# Designing a minibinder for a gp53-like domain

The target is a gp53-like domain-containing protein from *Citrobacter freundii*.

Target sequence: GNDIASLTPGNNFFKGKLTAETSLQVGSTCILATDGNLTGSKWGGWLDAFMKDGMSTDGNGLWWDAFSSQLQFRVGDWNIPDAAGGAGTSVTFPKAFKNGCLMVIPVPGNGGAAQQIGSQSYSSSGAVLQKGASDNSPRSGKYLAIGY

Starting binder sequence: DDDFLDSILKQIKSIKNPRKMMLLLIILIAIIAQRQQQQQRGGDDEDDEIFEEIQELLQRLLDALMKGGGNSPEMKDLIEELIRLIERFFRRH

All structures and effects of substitutions described here are computed predictions, not measurements.

## Helices 2 and 3 and the target's strands

Should the L25M, Q39L, Q59L variant be considered a predicted downgrade from the starting binder?

No, it is essentially a lateral move. Neither sequence settles into a reliable position on the target, so no contacts explain why trading two polar glutamines for leucines, with a conservative change at 25, matters so little. The starting binder remains the template, the best design so far and the basis for the next variant.

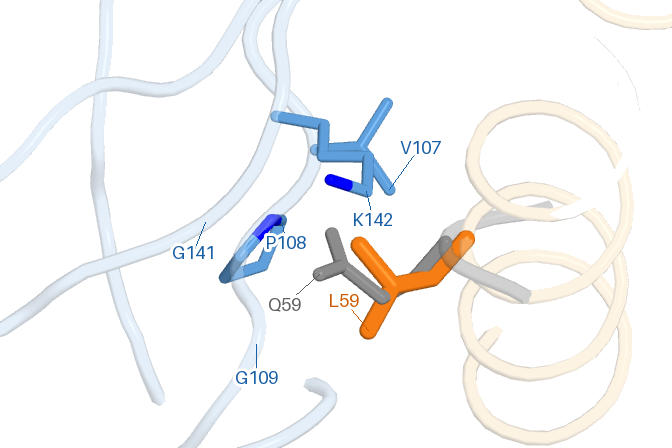
Q59L near target V107, P108 and K142, with the old side chain gray, the new one orange and target residues blue. Dashes in these pictures mark polar contacts in a single prediction; the text counts only contacts that most of the models share.

Is the I29A, L62M, D63Y variant predicted to bind the target more tightly than the template?

No, its predicted binding is weaker. It shortens a hydrophobic side chain on helix 2, while helix 3 gains a flexible methionine and exchanges an acid for an aromatic ring. The binder's placement is still uncertain, leaving the cause open, and the template stays.

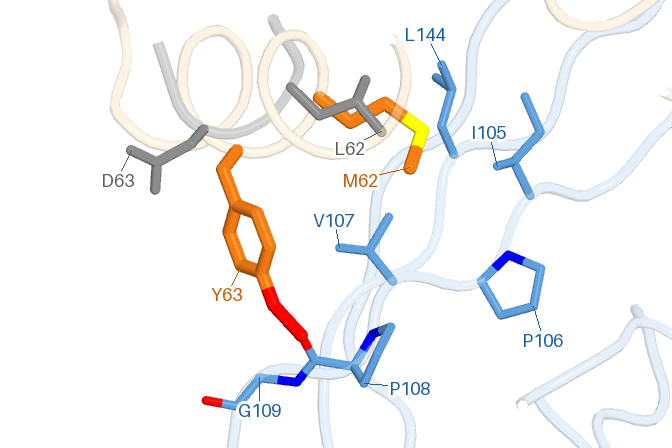
L62M and D63Y near target I105, V107 and L144, with the old binder overlaid on the new pose.

Where does the Q11E, I26V, Q55N, Q59N variant land relative to the template?

Far above it in the prediction, and it becomes the new template. The binder now has a defined position. Its N59, on helix 3, hydrogen-bonds to the backbone of target V107, P108 and K142, while N55 grazes target V107 and P108. On helix 2, V26 nestles against target F73, L144 and I146. E11, on helix 1, makes no lasting contact.

Asparagine is one carbon shorter than glutamine and may hold its amide at a better distance from the target backbone, while valine may fit the hydrophobic patch better than isoleucine. Neither substitution is tested alone, so the credit belongs to the group.

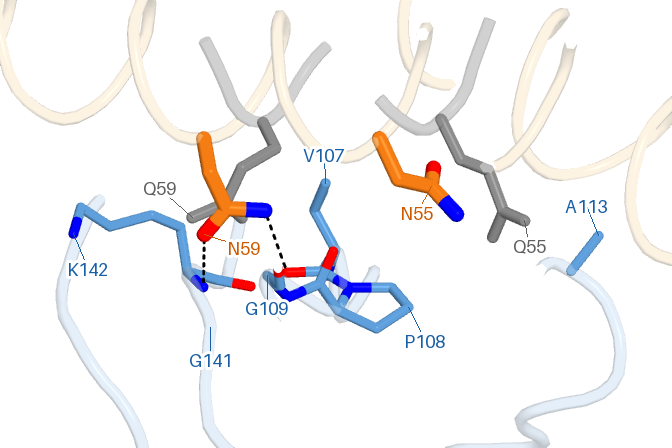
Q59N and Q55N near target V107, P108, G109 and K142.

Is the pair E52F and N55V expected to harm or help the complex?

To harm it. On helix 3, E52 lies against target G111 and G112, whereas F52 meets A113 and A114 in the same loop. Binder V55 rests on target P108 and A113, replacing asparagine's light touch. Although binder L62 gains target V107, helix 2 loses contacts with target M55, W64 and L144. Hydrophobic contact at the loop may come at the cost of packing elsewhere. The template is unchanged.

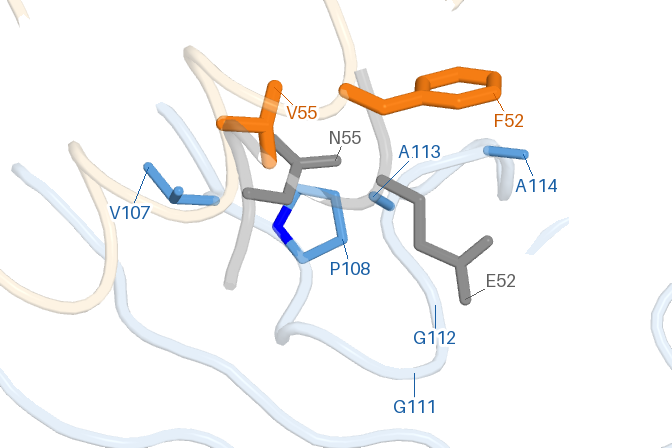
E52F and N55V near target P108, G111, A113 and A114.

## Around target W64, V75 and K142

Does the M22Q, E52R, D63T variant count as a predicted downgrade?

Yes, a large one, and the binder no longer docks reliably. In the template, M22 on helix 2 sits against target M55 and W64, E52 lies by the target's glycine-rich loop, and D63 on helix 3 forms a salt bridge with target K142. Making a hydrophobic contact polar or removing that charge pair could each be costly, but neither can be separated from the charge reversal at 52. None is kept.

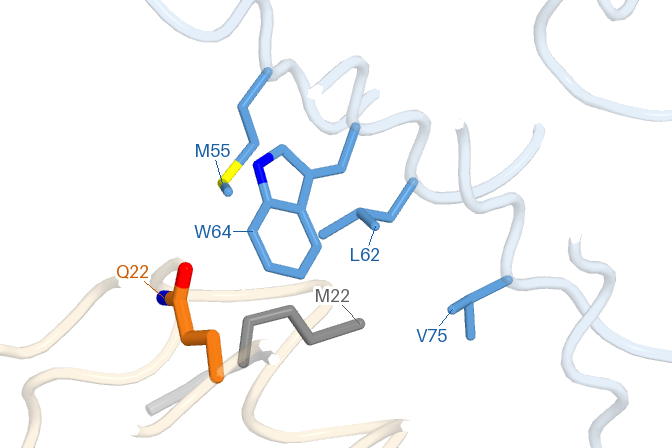
M22Q near target M55, L62, W64 and V75.

Is the R19H, F51Y, E52K, L58I variant expected to bind more tightly than the template?

No, predicted binding is essentially unchanged. On helix 2, R19 lies against target D53 and W64, while H19 instead hydrogen-bonds to the backbone of target K52. On helix 3, Y51 only brushes the target, as F51 does, the new lysine stays beside target G111, and I58 preserves leucine's contact with target V107. These positions seem to allow some variation, including a positive charge at binder position 52. The template stands.

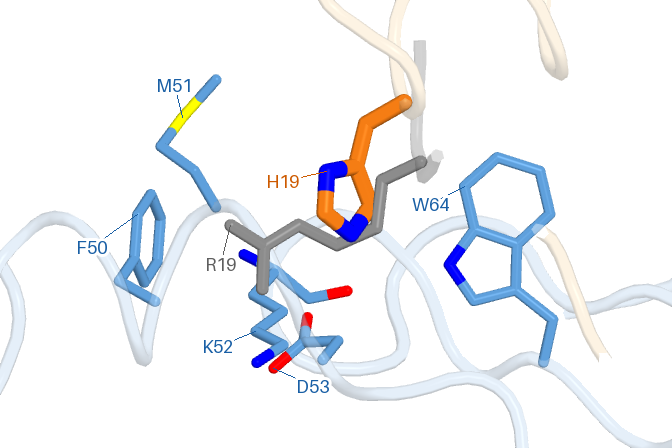
R19H near target K52, D53 and W64.

Where does the prediction place the R19Y, L23M, M66Y, G69Q variant?

Far below the template, with no dependable placement, so it is dropped. Template R19 and L23 both touch target W64, and the binder's loop residue G69 skims target T57. M66, on helix 3, fits among target N60, G61, V75, G76 and K142. A rigid tyrosine ring may suit that spot less well than flexible methionine, though the other substitutions could contribute.

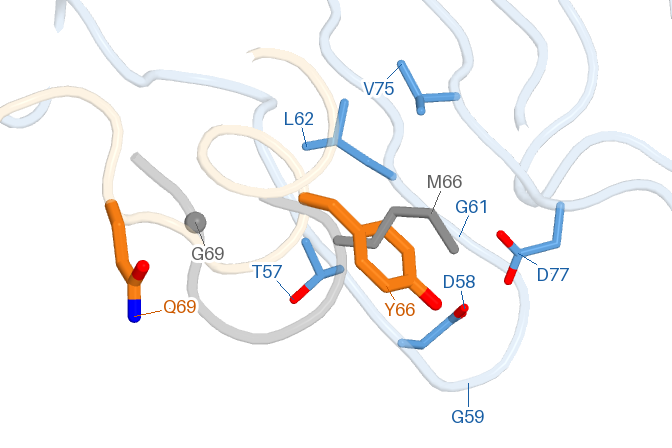
M66Y and G69Q near target T57, G61 and V75.

Are L23M, I29M, E52A and L62H together harmful or helpful to the modelled complex?

Harmful, and the binder docks differently. Its M23 reaches beyond target W64 to M55, L62, F73 and V75. However, binder position 29 loses target L144, and binder A52 has only a glancing contact with target G109. Binder position 62 leaves target V75 and K142 to hydrogen-bond with target T57 and the D58 backbone. The new contacts apparently do not repay the lost packing, and the template stays.

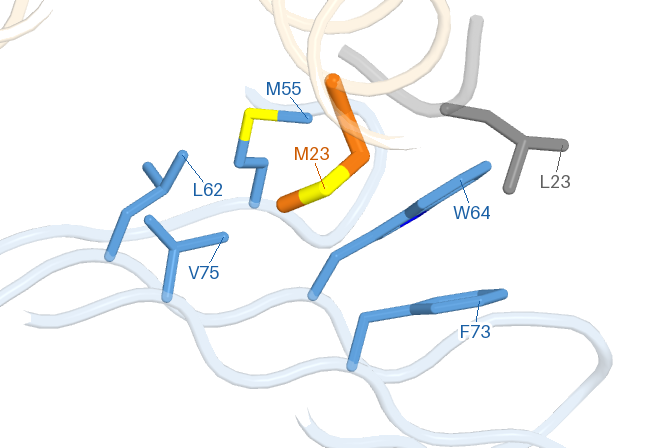
L23M near target M55, W64 and F73, with the old binder overlaid on the new pose.

Should the N55Q, L62A variant be considered a downgrade in the prediction?

Yes, a severe one, with no reliable docking. Binder L62 normally presses against target V75 and K142, and alanine is probably too short to fill that space. N55Q restores the starting glutamine at a position that only lightly touches the target, but its extra length could also matter. Both are discarded.

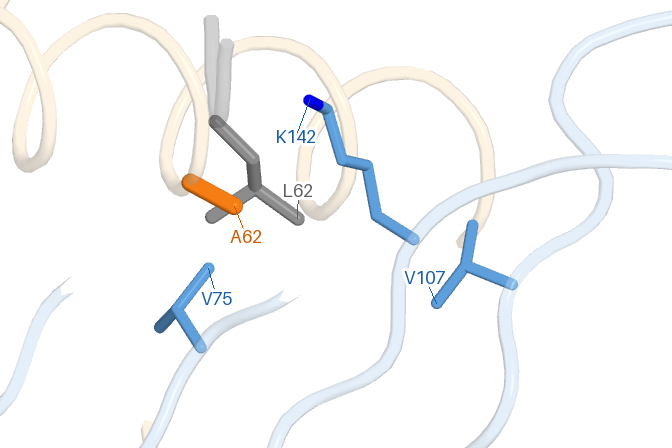
Binder L62A near target V75, V107 and K142.

Is tighter binding predicted for the Q36F, N59D, M66F, G70W variant?

No, predicted binding is weaker, and the binder shifts. Its F36 and W70 turn faint contacts with target A113 and M55, respectively, into fuller ones. But binder D59 trades the backbone hydrogen bonds for a salt bridge with target K142, close to the like charge of target D77. Unlike asparagine, a charged aspartate side chain cannot donate hydrogen bonds, which may explain part of the loss. Binder F66 also leaves methionine's site for target T57, and helix 2 loses contacts with target W64 and F73 while gaining others around I105. The template holds.

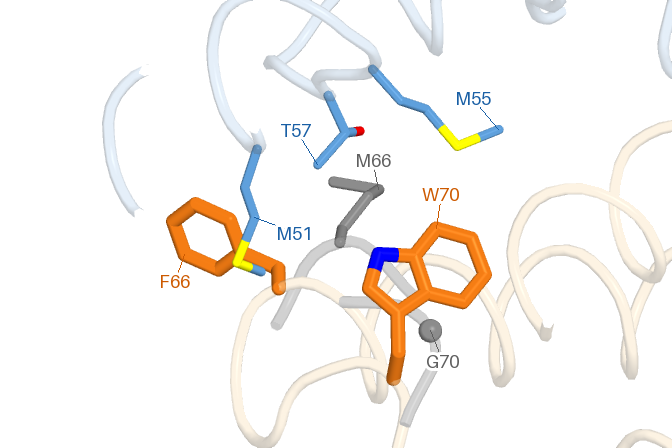
M66F and G70W near target M51, M55 and T57, with the old binder overlaid on the new pose.

## The hydrophobic face, from target I105 to W64

Where does the A30Y, M75F variant land in the prediction?

Above the template, which it replaces. On helix 2, A30 hardly reaches target I105, whereas Y30 lies against both M103 and I105 of the target. The larger ring plausibly covers hydrophobic surface that alanine leaves open. Position 75, on helix 4, has no persistent target contact before or after, although an effect through the binder's own fold cannot be excluded.

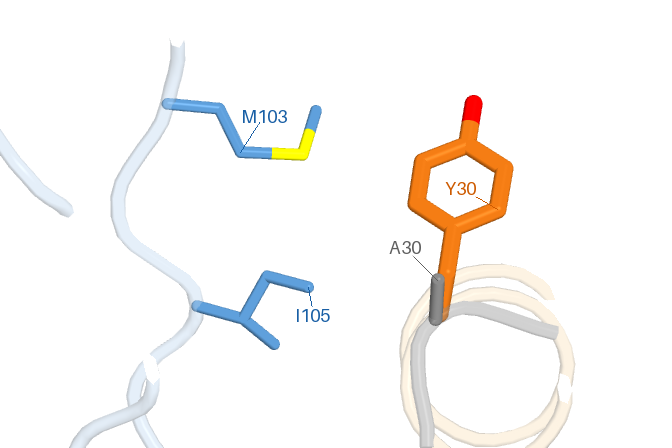
A30Y near target M103 and I105.

Are R19P, L62M and L65M predicted to be harmful or helpful?

Neither; together they are roughly neutral. Binder P19 gives up arginine's salt bridge with target D53 and touches target M55. Binder M62 retains target V75 and K142 and adds V107 and Y143, while binder M65 meets target L62 as leucine does. The binder shifts, and helix 2 gains some contacts while losing others. These exchanges may cancel out, and the template is retained.

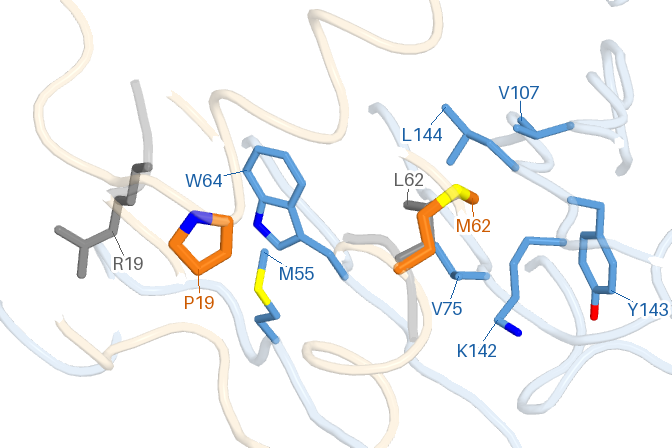
L62M and R19P near target M55, V75, V107 and Y143.

Is the D48A, E52P, N59D, M66F variant a predicted downgrade?

Yes, a large one, and its position on the target becomes uncertain. All four substitutions lie on helix 3, where D48 and E52 touch target A113 and G112, N59 bonds to the target backbone, and M66 sits by target V75. N59D and M66F again appear together in a losing variant, and proline may add to the damage by distorting the helix. Nothing carries forward.

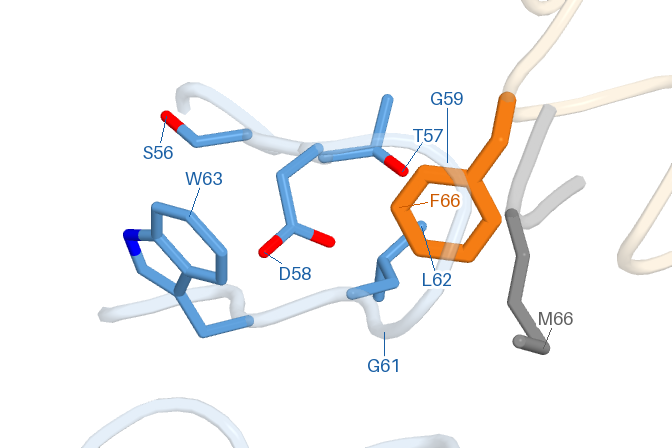
M66F near target T57, G59 and G61, with the variant overlaid on the earlier design's pose.

Does the L23G, I29V variant bind more tightly in the prediction?

No, it is predicted to bind more weakly and is set aside. Binder L23 rests against the target's aromatic W64, F67 and F73, whereas glycine scarcely reaches W64. Binder V29 keeps target L144 and adds I105. Losing the leucine side chain, along with glycine's tendency to loosen helices, is a likely explanation, though the pair is not separated.

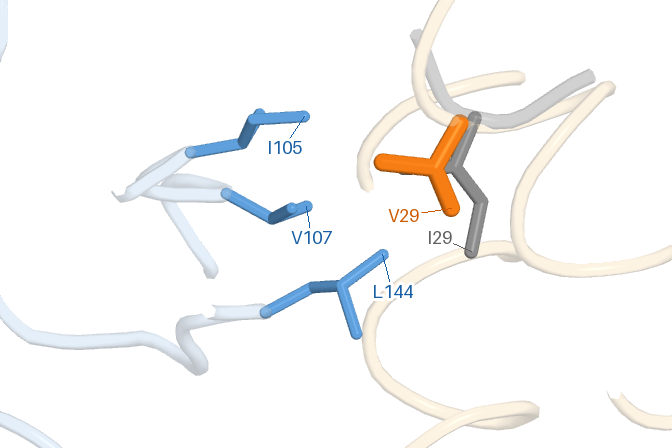
I29V near target I105, V107 and L144.

## Helix 3 and its neighbors

Where is the Q40G, G42E, L65M variant predicted to land relative to the template?

Above it, and all three substitutions carry forward. In the binder's loop, G40 loses glutamine's hydrogen bonds to the backbone of target A113 and Q115, and position 42 has no stable contact either way. On helix 3, M65 touches target L62 just as leucine does. Elsewhere, binder I29 gains target I105 and binder L62 gains target V107, while binder L23, Y30 and E52 lose contacts. This mixed picture does not explain the gain, and L65M also appears in an earlier neutral variant.

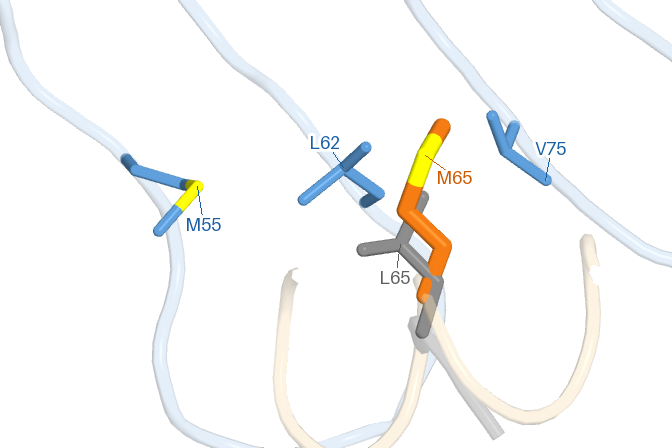
L65M near target M55, L62 and V75.

Are R19I, I29Y, L62Q and M66V expected to harm or help the complex?

To harm it greatly, leaving no trustworthy placement. R19I removes the charge that pairs with target D53, and I29Y puts a bulky ring where isoleucine meets target I105 and L144. Around target V75, L62Q makes a hydrophobic side chain polar, and M66V shortens another. Any of these could disrupt the fit, and the template stays.

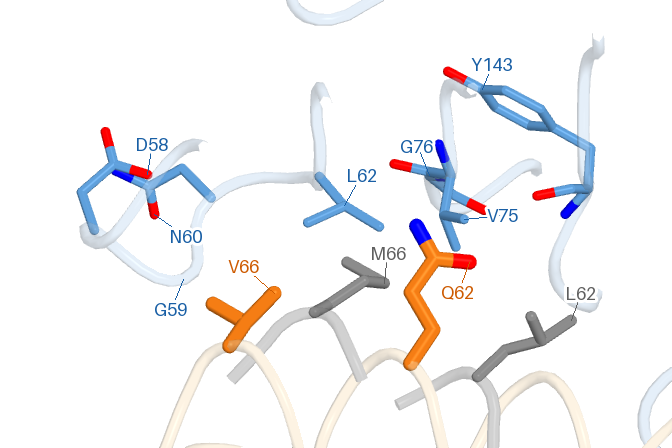
M66V and L62Q near target L62, V75 and G76, with the variant overlaid on the earlier design's pose.

Should the I29F, N55W, K67H variant be considered a predicted downgrade?

Yes, a steep one, so it is not kept. Binder F29 loses isoleucine's contacts with target I105 and L144. Binder W55, despite its size, meets the same target V107 and P108 as asparagine, and binder H67 loses a faint contact with target G59. The binder shifts, taking its M22 off target M55 and W64. The large rings may keep the helices from seating as before.

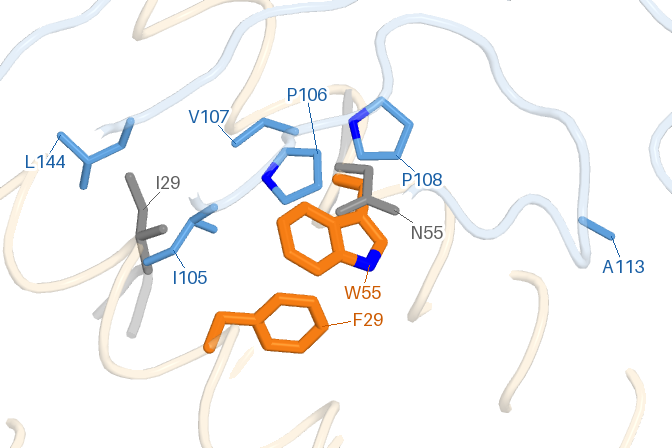
N55W and I29F near target I105, V107, P108 and L144.

Is the D48N, L62M, R91K variant predicted to bind more tightly than the template?

No, predicted binding is weaker, and the template stands. Binder N48 loses aspartate's contact with target A114, while position 91 on helix 4 makes no regular contact either way. Binder M62 adds target Y143 and L144, but binder I29 loses target I105 and binder M65 loses target L62. Methionine may disturb nearby packing, though its share is unclear: none of the variants containing L62M improves on its template.

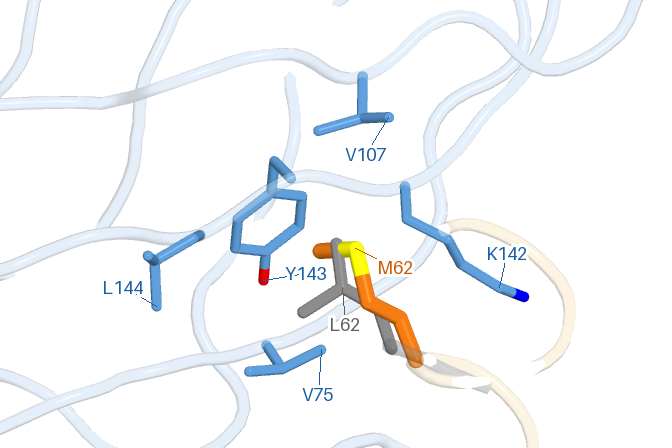
L62M near target V75, V107, K142, Y143 and L144.

## The whole interface

The best design overall carries Q11E, I26V, A30Y, Q40G, G42E, Q55N, Q59N, L65M and M75F. It is predicted to be far better than the start, with a confidently modelled interface.

Final binder sequence: DDDFLDSILKEIKSIKNPRKMMLLLVILIYIIAQRQQQQGREGDDEDDEIFEEINELLNRLLDAMMKGGGNSPEFKDLIEELIRLIERFFRRH

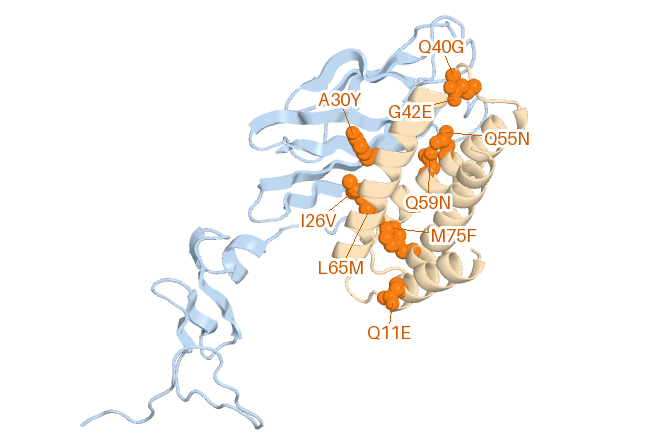
The final complex, with the target pale blue, the binder pale orange and side chains that differ from the start as orange spheres.

The predictions favor two helices laying hydrophobic side chains across the target's strands. On helix 2, M22 and L23 cover target W64, a compact V26 meets target F73 and L144, I29 meets target I105 and L144, and the larger Y30 reaches target M103. On helix 3, leucine or isoleucine at 58 suits target V107, L62 and a flexible M66 sit around target V75, and M65 touches target L62.

The favored polar contacts are binder N59, whose amide bonds to the target backbone, and binder D63, which pairs with target K142. A small N55 lies nearby on the same helix. Binder R19 pairs with target D53 but appears replaceable.

Because the substitutions come in groups, the warnings are inferences. The predictions disfavor small or polar residues at binder position 62, aromatic rings at 29, glycine at 23, aspartate at 59, proline within helix 3, and the tested replacements for N55 and M66. Above all, they favor keeping both helices seated over adding contacts at any one position.